# Mutations in a minibinder against a bacterial HIT family protein

The target was a bacterial HIT family protein.

Target sequence: MNIYEDNFCYIKLNDSNIPWLIIYAKEKQKELSDNIQVSKHIFNLAIFIEKEMIDFFKPTKINHASFANYLTQAHWHIMARFSDDGFYPECMWGKKQSDILKDYTKNIDEFCNILKEKLKTFSQTSPQ

Starting binder sequence: MKLSTDELFDRVIEAIIEARERIESSEDPDERVVFLIGPGGEIVESSPDQSPSDFDFIIIEFRR

The two are predicted to dock like this:
């Protein structure tokens, strides 16, 4: 499900026990460094989402991650982390720290709807 | 010392470029590079005595 889309990127919700969004670049670039203007747009979007996640979920920490290339697309991850999310203090791709993964996504649909509305005005502030 | 958003972005791109260069120069097909970027913009390669979740940004590069 796409939460947001513009000419440069789109955002999907990742299936997880934590709030986890992924921003995908629409143009085929293997790395975010291959197109600095698109990547700055994505970075600004990621920072905006971080602030909204902090306000809504009150996480222990926000993690960002840039991943190259098990996929053919550059993409950026934003994750709301909690001390009992099952992986903390490791990253979400690291060693599991617990067999029990507490679910922090009960209100995720509400968050996504709020974010969709706020992002409608985001493109008006994007640098050219 | 705190960095502006623009300065932090530049540090993130710097880390991505460095990680890609290391992967491209490596003869190990399983080579993997993880850089961590703190709130002050410090770039640190991941090690056993670093807690990844204490950093704002995690850059993960691998050939596959």
């Amino acid at each position: 499900m796409n939460i947001y889309e513009d000419n440069f990127c789109y955002i999907k919700l990742n299936d997880s026990n934590i709030p986890w969004l992924i921003i995908y670049a629409k143009e085929k670039q293997k790395e975010l460094s291959d197109n600095i203007q698109v990547s700055k747009h994505i970075f600004n979007l990621a920072i905006f989402i971080e602030k909204e996640m902090i306000d809504f979920f009150k996480p222990t920490k926000i993690n960002h991650a840039s991943f190259a290339n098990y996929l053919t697309q550059a993409h950026w991850h934003i994750m709301a982390r909690f001390s009992d999310d099952g992986f903390y203090p490791e990253c979400m791709w690291g060693k599991k720290q617990s067999d029990i993964l507490k679910d922090y996504t009960k209100n995720i649909d509400e968050f996504c709807n709020i974010l969709k509305e706020k992002l409608k005005t985001f493109s008006q502030t994007s640098p050219q | 010392m705190k960095l502006s958003t623009d300065e932090l972005f530049d540090r993130v791109i710097e880390a991505i470029i460095e990680a890609r260069e290391r992967i491209e120069s490596s003869e190990d097909p399983d080579e993997r590079v993880v850089f961590l970027i703190g709130p002050g913009g410090e770039i640190v390669e991941s090690s056993p005595d670093q807690s990844p979740s204490d950093f704002d940004f995690i850059i993960i590069e691998f050939r596959r």

All structures and binding effects described here were predicted by computation, not measured in a laboratory.

## 1. Positions 51 and 53

With lysine in place of Ser51 and glycine in place of Ser53, predicted binding strength was higher than for the starting binder. In this binder loop, Lys51 packed against target Pro89, which serine had only grazed. Gly53 gave up serine's hydrogen bond to target Arg81 but kept its backbone pairing with Pro89 and added a backbone bond to target Asn63. Glycine's flexibility may have helped, though neither mutation was isolated. This variant became the working design.

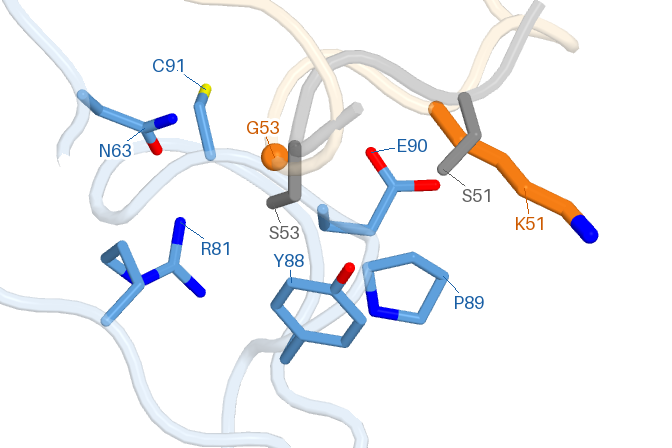
Lys51 and Gly53 near target Asn63, Arg81 and Pro89, with old side chains in gray, new ones in orange and target residues in blue. Throughout, dashed lines are the polar contacts of just the one model drawn; the text follows the consensus of the predictions, so the two can differ.

## 2. Positions 9 and 62

Serine in place of Phe9, with methionine in place of Phe62, produced weaker predicted binding. From the binder's first helix, Phe9 had covered target Ile36, Ser39, Lys40 and Phe43; the small serine reached only Phe43. On the binder's third strand, Met62 still touched target Phe67 but lost phenylalanine's contacts with Ala68 and Asn69. Either loss could have mattered.

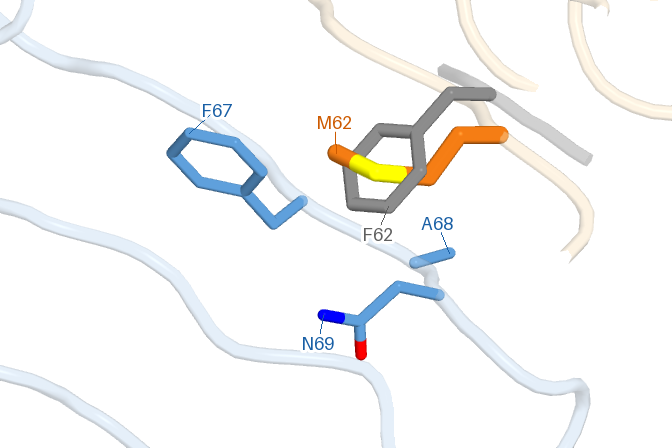
Methionine in place of Phe62, near target Phe67, Ala68 and Asn69.

## 3. Positions 9 and 60

Given arginine in place of Phe9 and alanine in place of Ile60, the binder ended up much weaker in the predictions. Arg9 hydrogen-bonded to target Asn44, but left Ile36 and brought a positive charge close to the target's Lys40. Ala60 kept its strand pairing but no longer reached target Trp93. Repulsion and lost nonpolar packing probably both contributed.

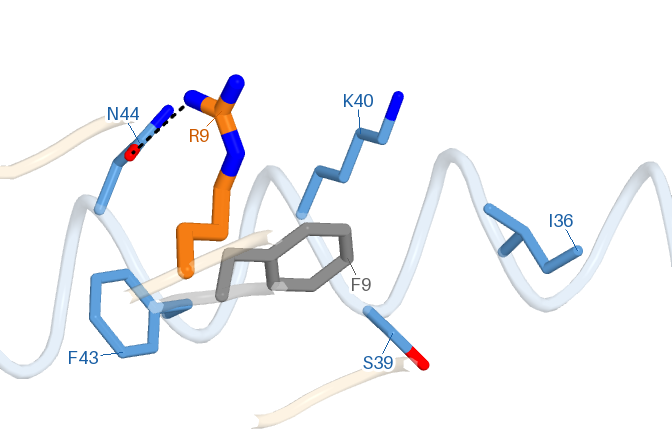
Arginine in place of Phe9, near target Ile36, Lys40, Phe43 and Asn44.

## 4. Positions 51 and 62

Computed binding strength for the variant with serine in place of Lys51 and proline in place of Phe62 was lower than for the working design. Ser51 still packed against target Pro89. Pro62 lost the packing on target Phe67 and Asn69 and the backbone bond to Ala68. Proline has no amide hydrogen to donate to a neighboring strand, making it the likelier cause.

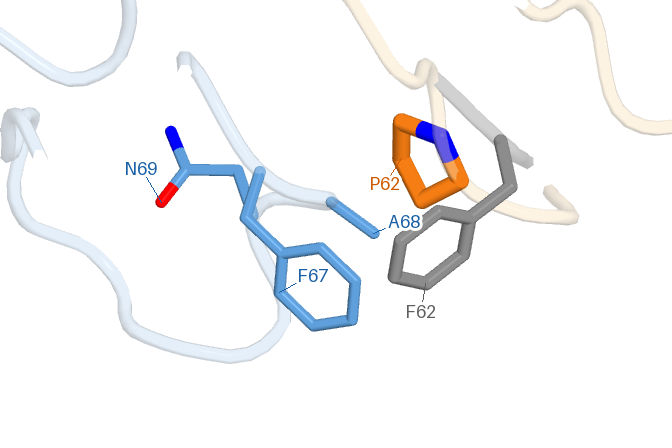
Proline in place of Phe62, near target Phe67, Ala68 and Asn69.

## 5. Positions 54 and 62

Leucine in place of Asp54 and arginine in place of Phe62 together produced tighter predicted binding. Asp54 had hydrogen-bonded to target Tyr88, whereas leucine packed against Tyr88 and Pro89, rings that suit a nonpolar partner. Arg62 retained contact with target Phe67 and the backbone bond to Ala68. Binder Lys51 also gained a salt bridge to target Glu90. Both mutations were carried forward, their separate effects unknown.

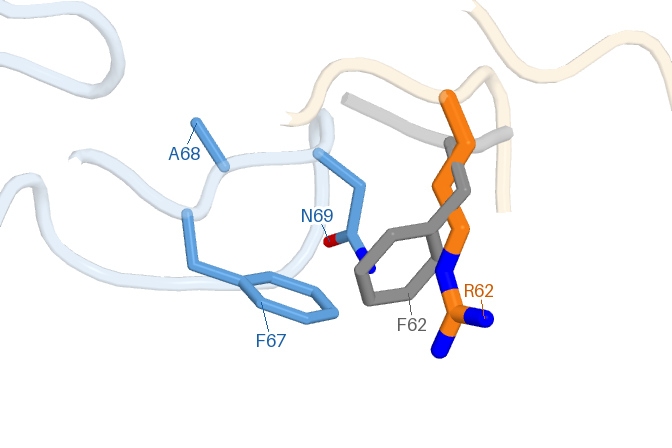
Arginine in place of Phe62, near target Phe67, Ala68 and Asn69.

## 6. Position 39

With lysine in place of Pro39, the binder came out stronger in the predictions. This loop position had made no lasting contact, but lysine formed a salt bridge with target Glu50, a plausible source of the gain. Binder Leu54 also gained a backbone bond to target Lys61, and binder Ile59 packed against target Trp76. Lys39 joined the working design.

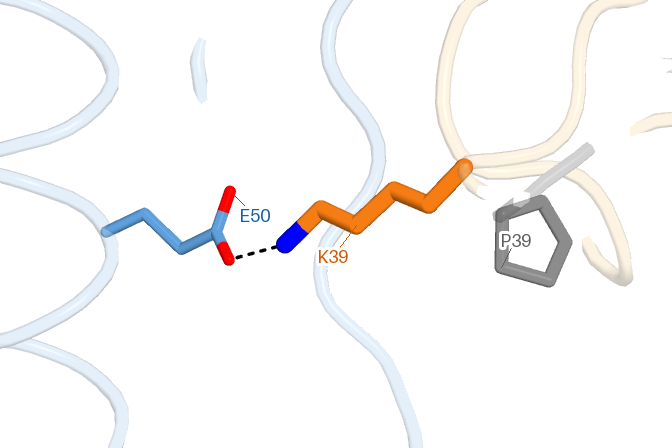
Lysine in place of Pro39, near target Glu50.

## 7. Position 55

Predicted binding strength for the variant with isoleucine in place of Phe55 was far lower than for the working design. The residue kept its backbone bond to target Asn63, while neighboring binder Leu54 lost its bond to target Lys61. That hardly explained so large a drop. Isoleucine, which branches close to the backbone, may have distorted the loop.

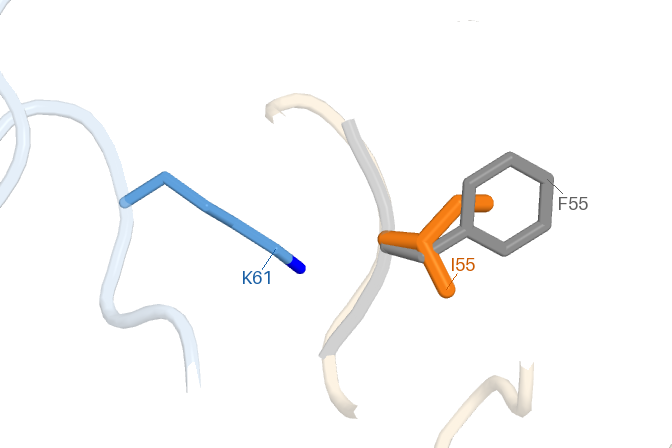
Isoleucine in place of Phe55, near target Lys61.

## 8. Positions 39 and 58

Tyrosine in place of Lys39, with methionine in place of Ile58, produced weaker modelled binding. Tyr39 packed against and hydrogen-bonded to target Glu50, but could not match lysine's charge pairing. Met58 preserved the strand pairing while trading contact with target Asn63 for Cys91 and Trp93. The Lys61 and Trp76 contacts gained with Lys39 also disappeared. Either mutation could have been responsible.

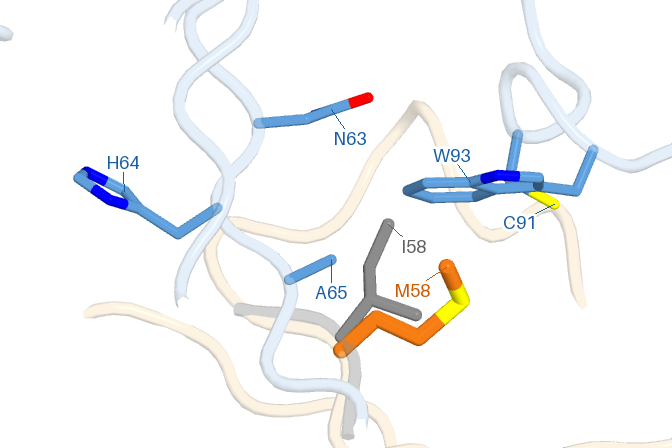
Methionine in place of Ile58, near target Asn63, Ala65, Cys91 and Trp93.

## 9. Positions 57 and 63

Given leucine in place of Phe57 and phenylalanine in place of Arg63, the binder ended up with weaker predicted binding. Leu57, on the third strand, touched the same target rings as before (Phe43, His64 and Trp76), though perhaps less fully. Arg63 had only brushed target Tyr70, and phenylalanine found no stable partner. Binder Arg62 lost its backbone bond to target Ala68, suggesting a looser strand end.

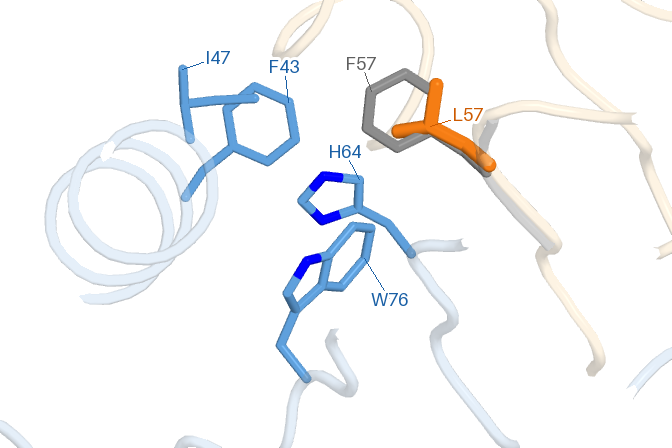
Leucine in place of Phe57, near target Phe43, His64 and Trp76.

## 10. Positions 53 and 54

Computed binding strength for the variant with leucine in place of Gly53 and proline in place of Leu54 was about level with the working design. The pair lost the backbone bonds to target Lys61, Asn63 and Pro89. New packing may have compensated: binder Pro54 met target Lys61, binder Pro52 met target Pro89 and Glu90, and binder Phe55 met target Asn63. Neither mutation was kept.

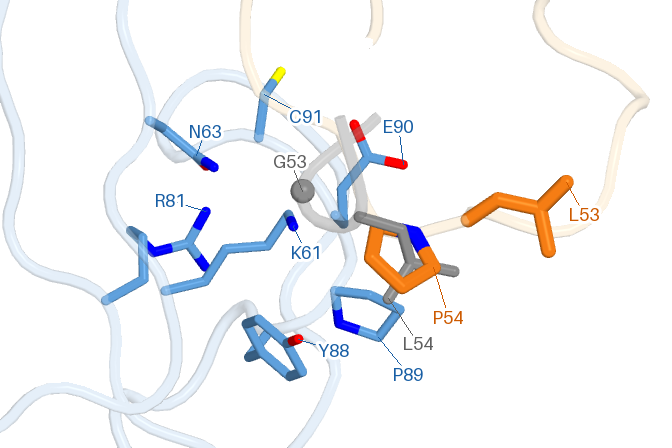
Leu53 and Pro54 near target Lys61, Asn63, Tyr88 and Pro89.

## 11. Positions 16 and 52

Asparagine in place of Ile16 and isoleucine in place of Pro52 left predicted binding essentially unaltered. The polar Asn16, in the first helix, lost most of the contact with target Leu32, while Ile52 packed against target Cys91 as proline had. Binder Phe57 gained contact with target Ile47, possibly offsetting losses elsewhere. The working design was retained.

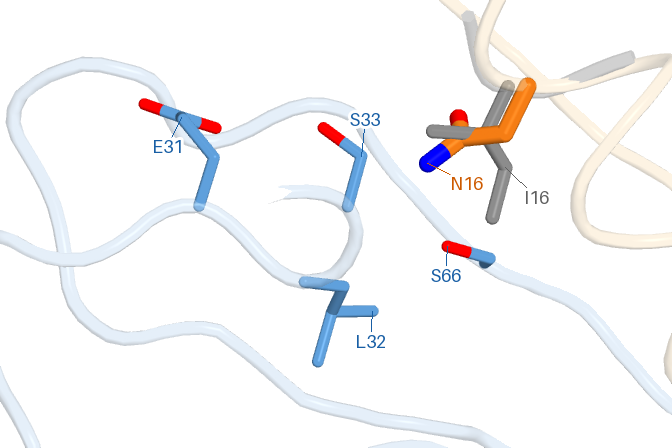
Asparagine in place of Ile16, near target Leu32 and Ser33.

## 12. Positions 9 and 62

With glutamine in place of Phe9 and lysine in place of Arg62, the binder came out weaker in the predictions. Lys62 reproduced arginine's contacts. Gln9 hydrogen-bonded to the backbone of target Ser39 but no longer covered Ile36. As with serine and arginine there, binder Asp6 lost its salt bridge to target Lys40, pointing to position 9 as the likelier cause.

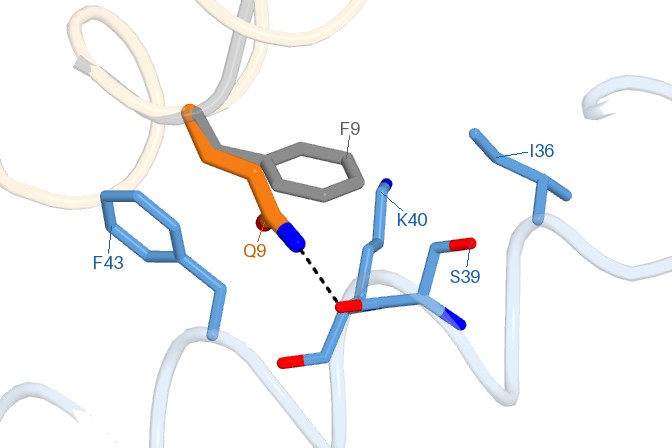
Glutamine in place of Phe9, near target Ile36, Ser39, Lys40 and Phe43.

## 13. Positions 55 and 61

Predicted binding strength for the variant with histidine in place of Phe55 and aspartate in place of Glu61 roughly matched the working design. His55 kept the backbone bond to target Asn63, and its flat ring may have substituted for phenylalanine's. The shorter Asp61 withdrew its negative charge from target Glu31, while binder Arg20 switched its salt bridge from target Asp34 to Glu31. Neither mutation was adopted.

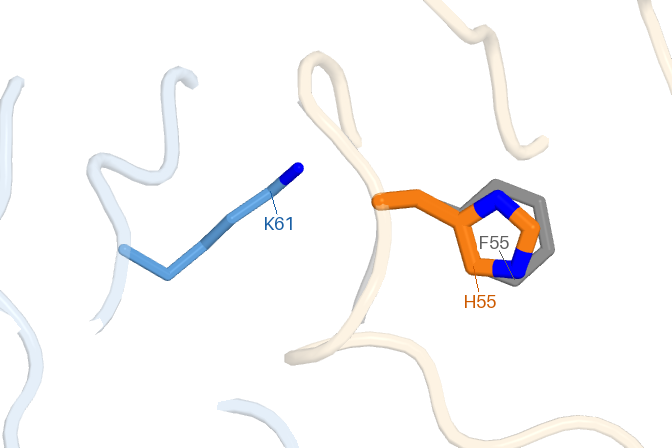
Histidine in place of Phe55, near target Lys61.

## 14. Positions 56 and 58

Glutamate in place of both Asp56 and Ile58 produced far weaker predicted binding. Despite keeping the charge, Glu56 lost aspartate's salt bridge to target Lys61 and its backbone bond to His64. Glu58 lost the packing on target Asn63 and Ala65 and the backbone bond to Ser66. Contacts also fell away along the first helix, suggesting that disrupted strand pairing had shifted the whole binder.

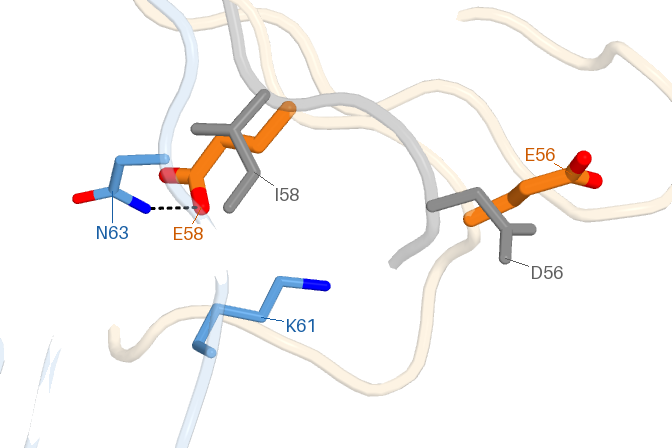
Glu56 and Glu58 near target Lys61 and Asn63, with the old binder laid onto the new pose.

## 15. Positions 13 and 50

Given methionine in place of Ile13 and serine in place of Gln50, the binder ended up stronger in the predictions. Met13 kept the first helix's contacts with target Leu32, Ser33 and Ile36, and its longer, flexible chain also reached Ser39. Ser50 grazed target Glu90, which glutamine had not engaged, and binder Pro52 now packed there. The pair entered the working design, with neither tested alone.

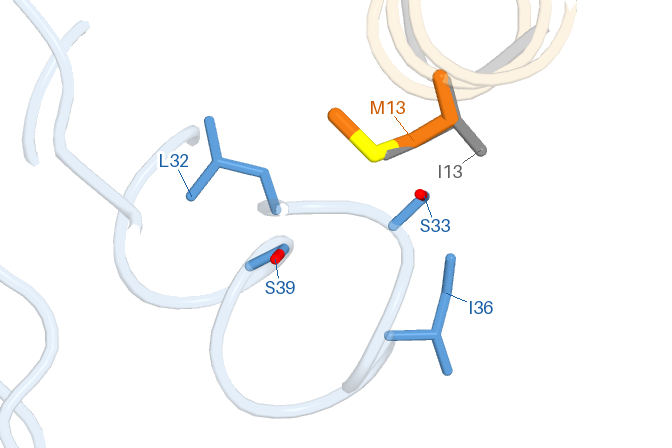
Methionine in place of Ile13, near target Leu32, Ser33, Ile36 and Ser39.

## 16. Position 55

Modelled binding strength for the variant with tyrosine in place of Phe55 was about level with the working design. The backbone bond to target Asn63 persisted, and the hydroxyl added no contact. Together with the histidine and isoleucine results, this suggested a preference for an aromatic ring. Phe55 was retained.

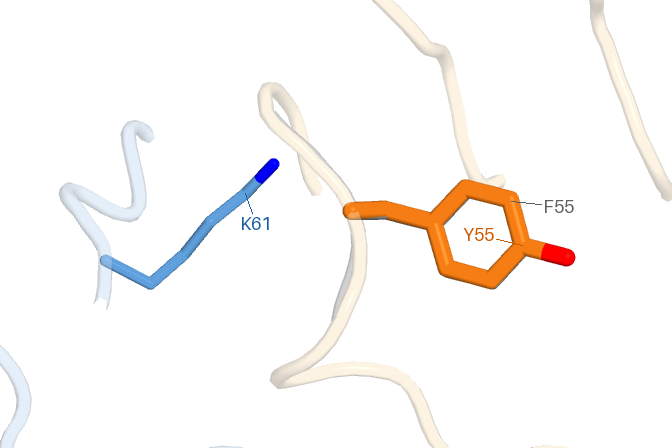
Tyrosine in place of Phe55, near target Lys61.

## 17. Position 53

Leucine in place of Gly53, on its own, produced weaker predicted binding. It packed against target Arg81, Tyr88 and Pro89, but the loop lost its backbone bonds to target Lys61, Asn63 and Pro89. Those bonds apparently outweighed the added packing, a cost that the rearrangement with Pro54 may have masked earlier. Gly53 was retained.

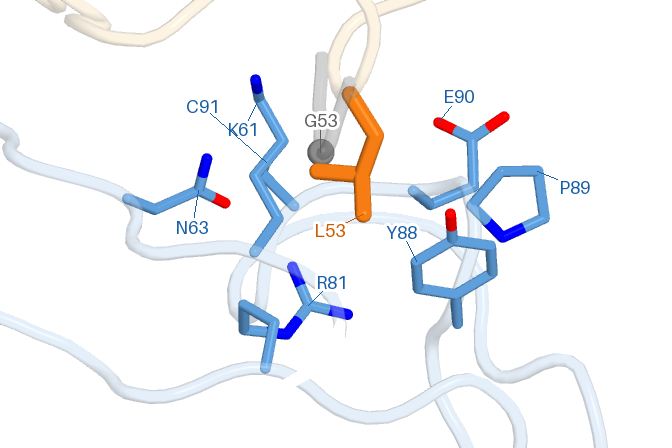
Leucine in place of Gly53, near target Asn63, Arg81, Tyr88 and Pro89.

## What the predictions favored

The best design was variant 15, predicted to bind far better than the starting binder and with a confidently modelled interface. It carried Met13, Lys39, Ser50, Lys51, Gly53, Leu54 and Arg62.

Final binder sequence: MKLSTDELFDRVMEAIIEARERIESSEDPDERVVFLIGKGGEIVESSPDSKPGLFDFIIIERRR

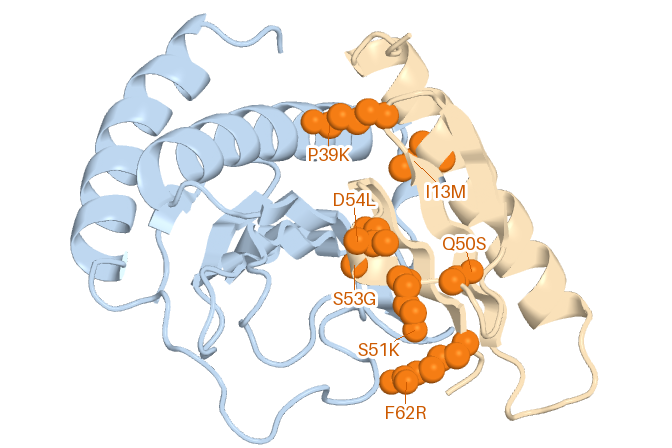
The final complex, with the target in pale blue, the binder in pale orange and side chains that differ from the start as orange spheres.

The predictions favored a binder strand paired with target His64, Ser66 and Ala68. Along it, they favored Asp56 beside target Lys61, an aromatic residue at 57, isoleucines at 58 and 60, and a residue at 62 able to pair its backbone. In the first helix, large nonpolar side chains, Phe9 and Met13, suited the target surface around Ile36. The loops did best with a positive charge at 39 facing target Glu50, glycine at 53, leucine at 54 against target Tyr88 and Pro89, and a ring at 55.

The predictions disfavored isoleucine at 55 and a lone leucine at 53. On the less direct evidence of paired mutations, they also argued against polar or charged residues at 9, glutamates at 56 and 58, alanine at 60 and proline at 62.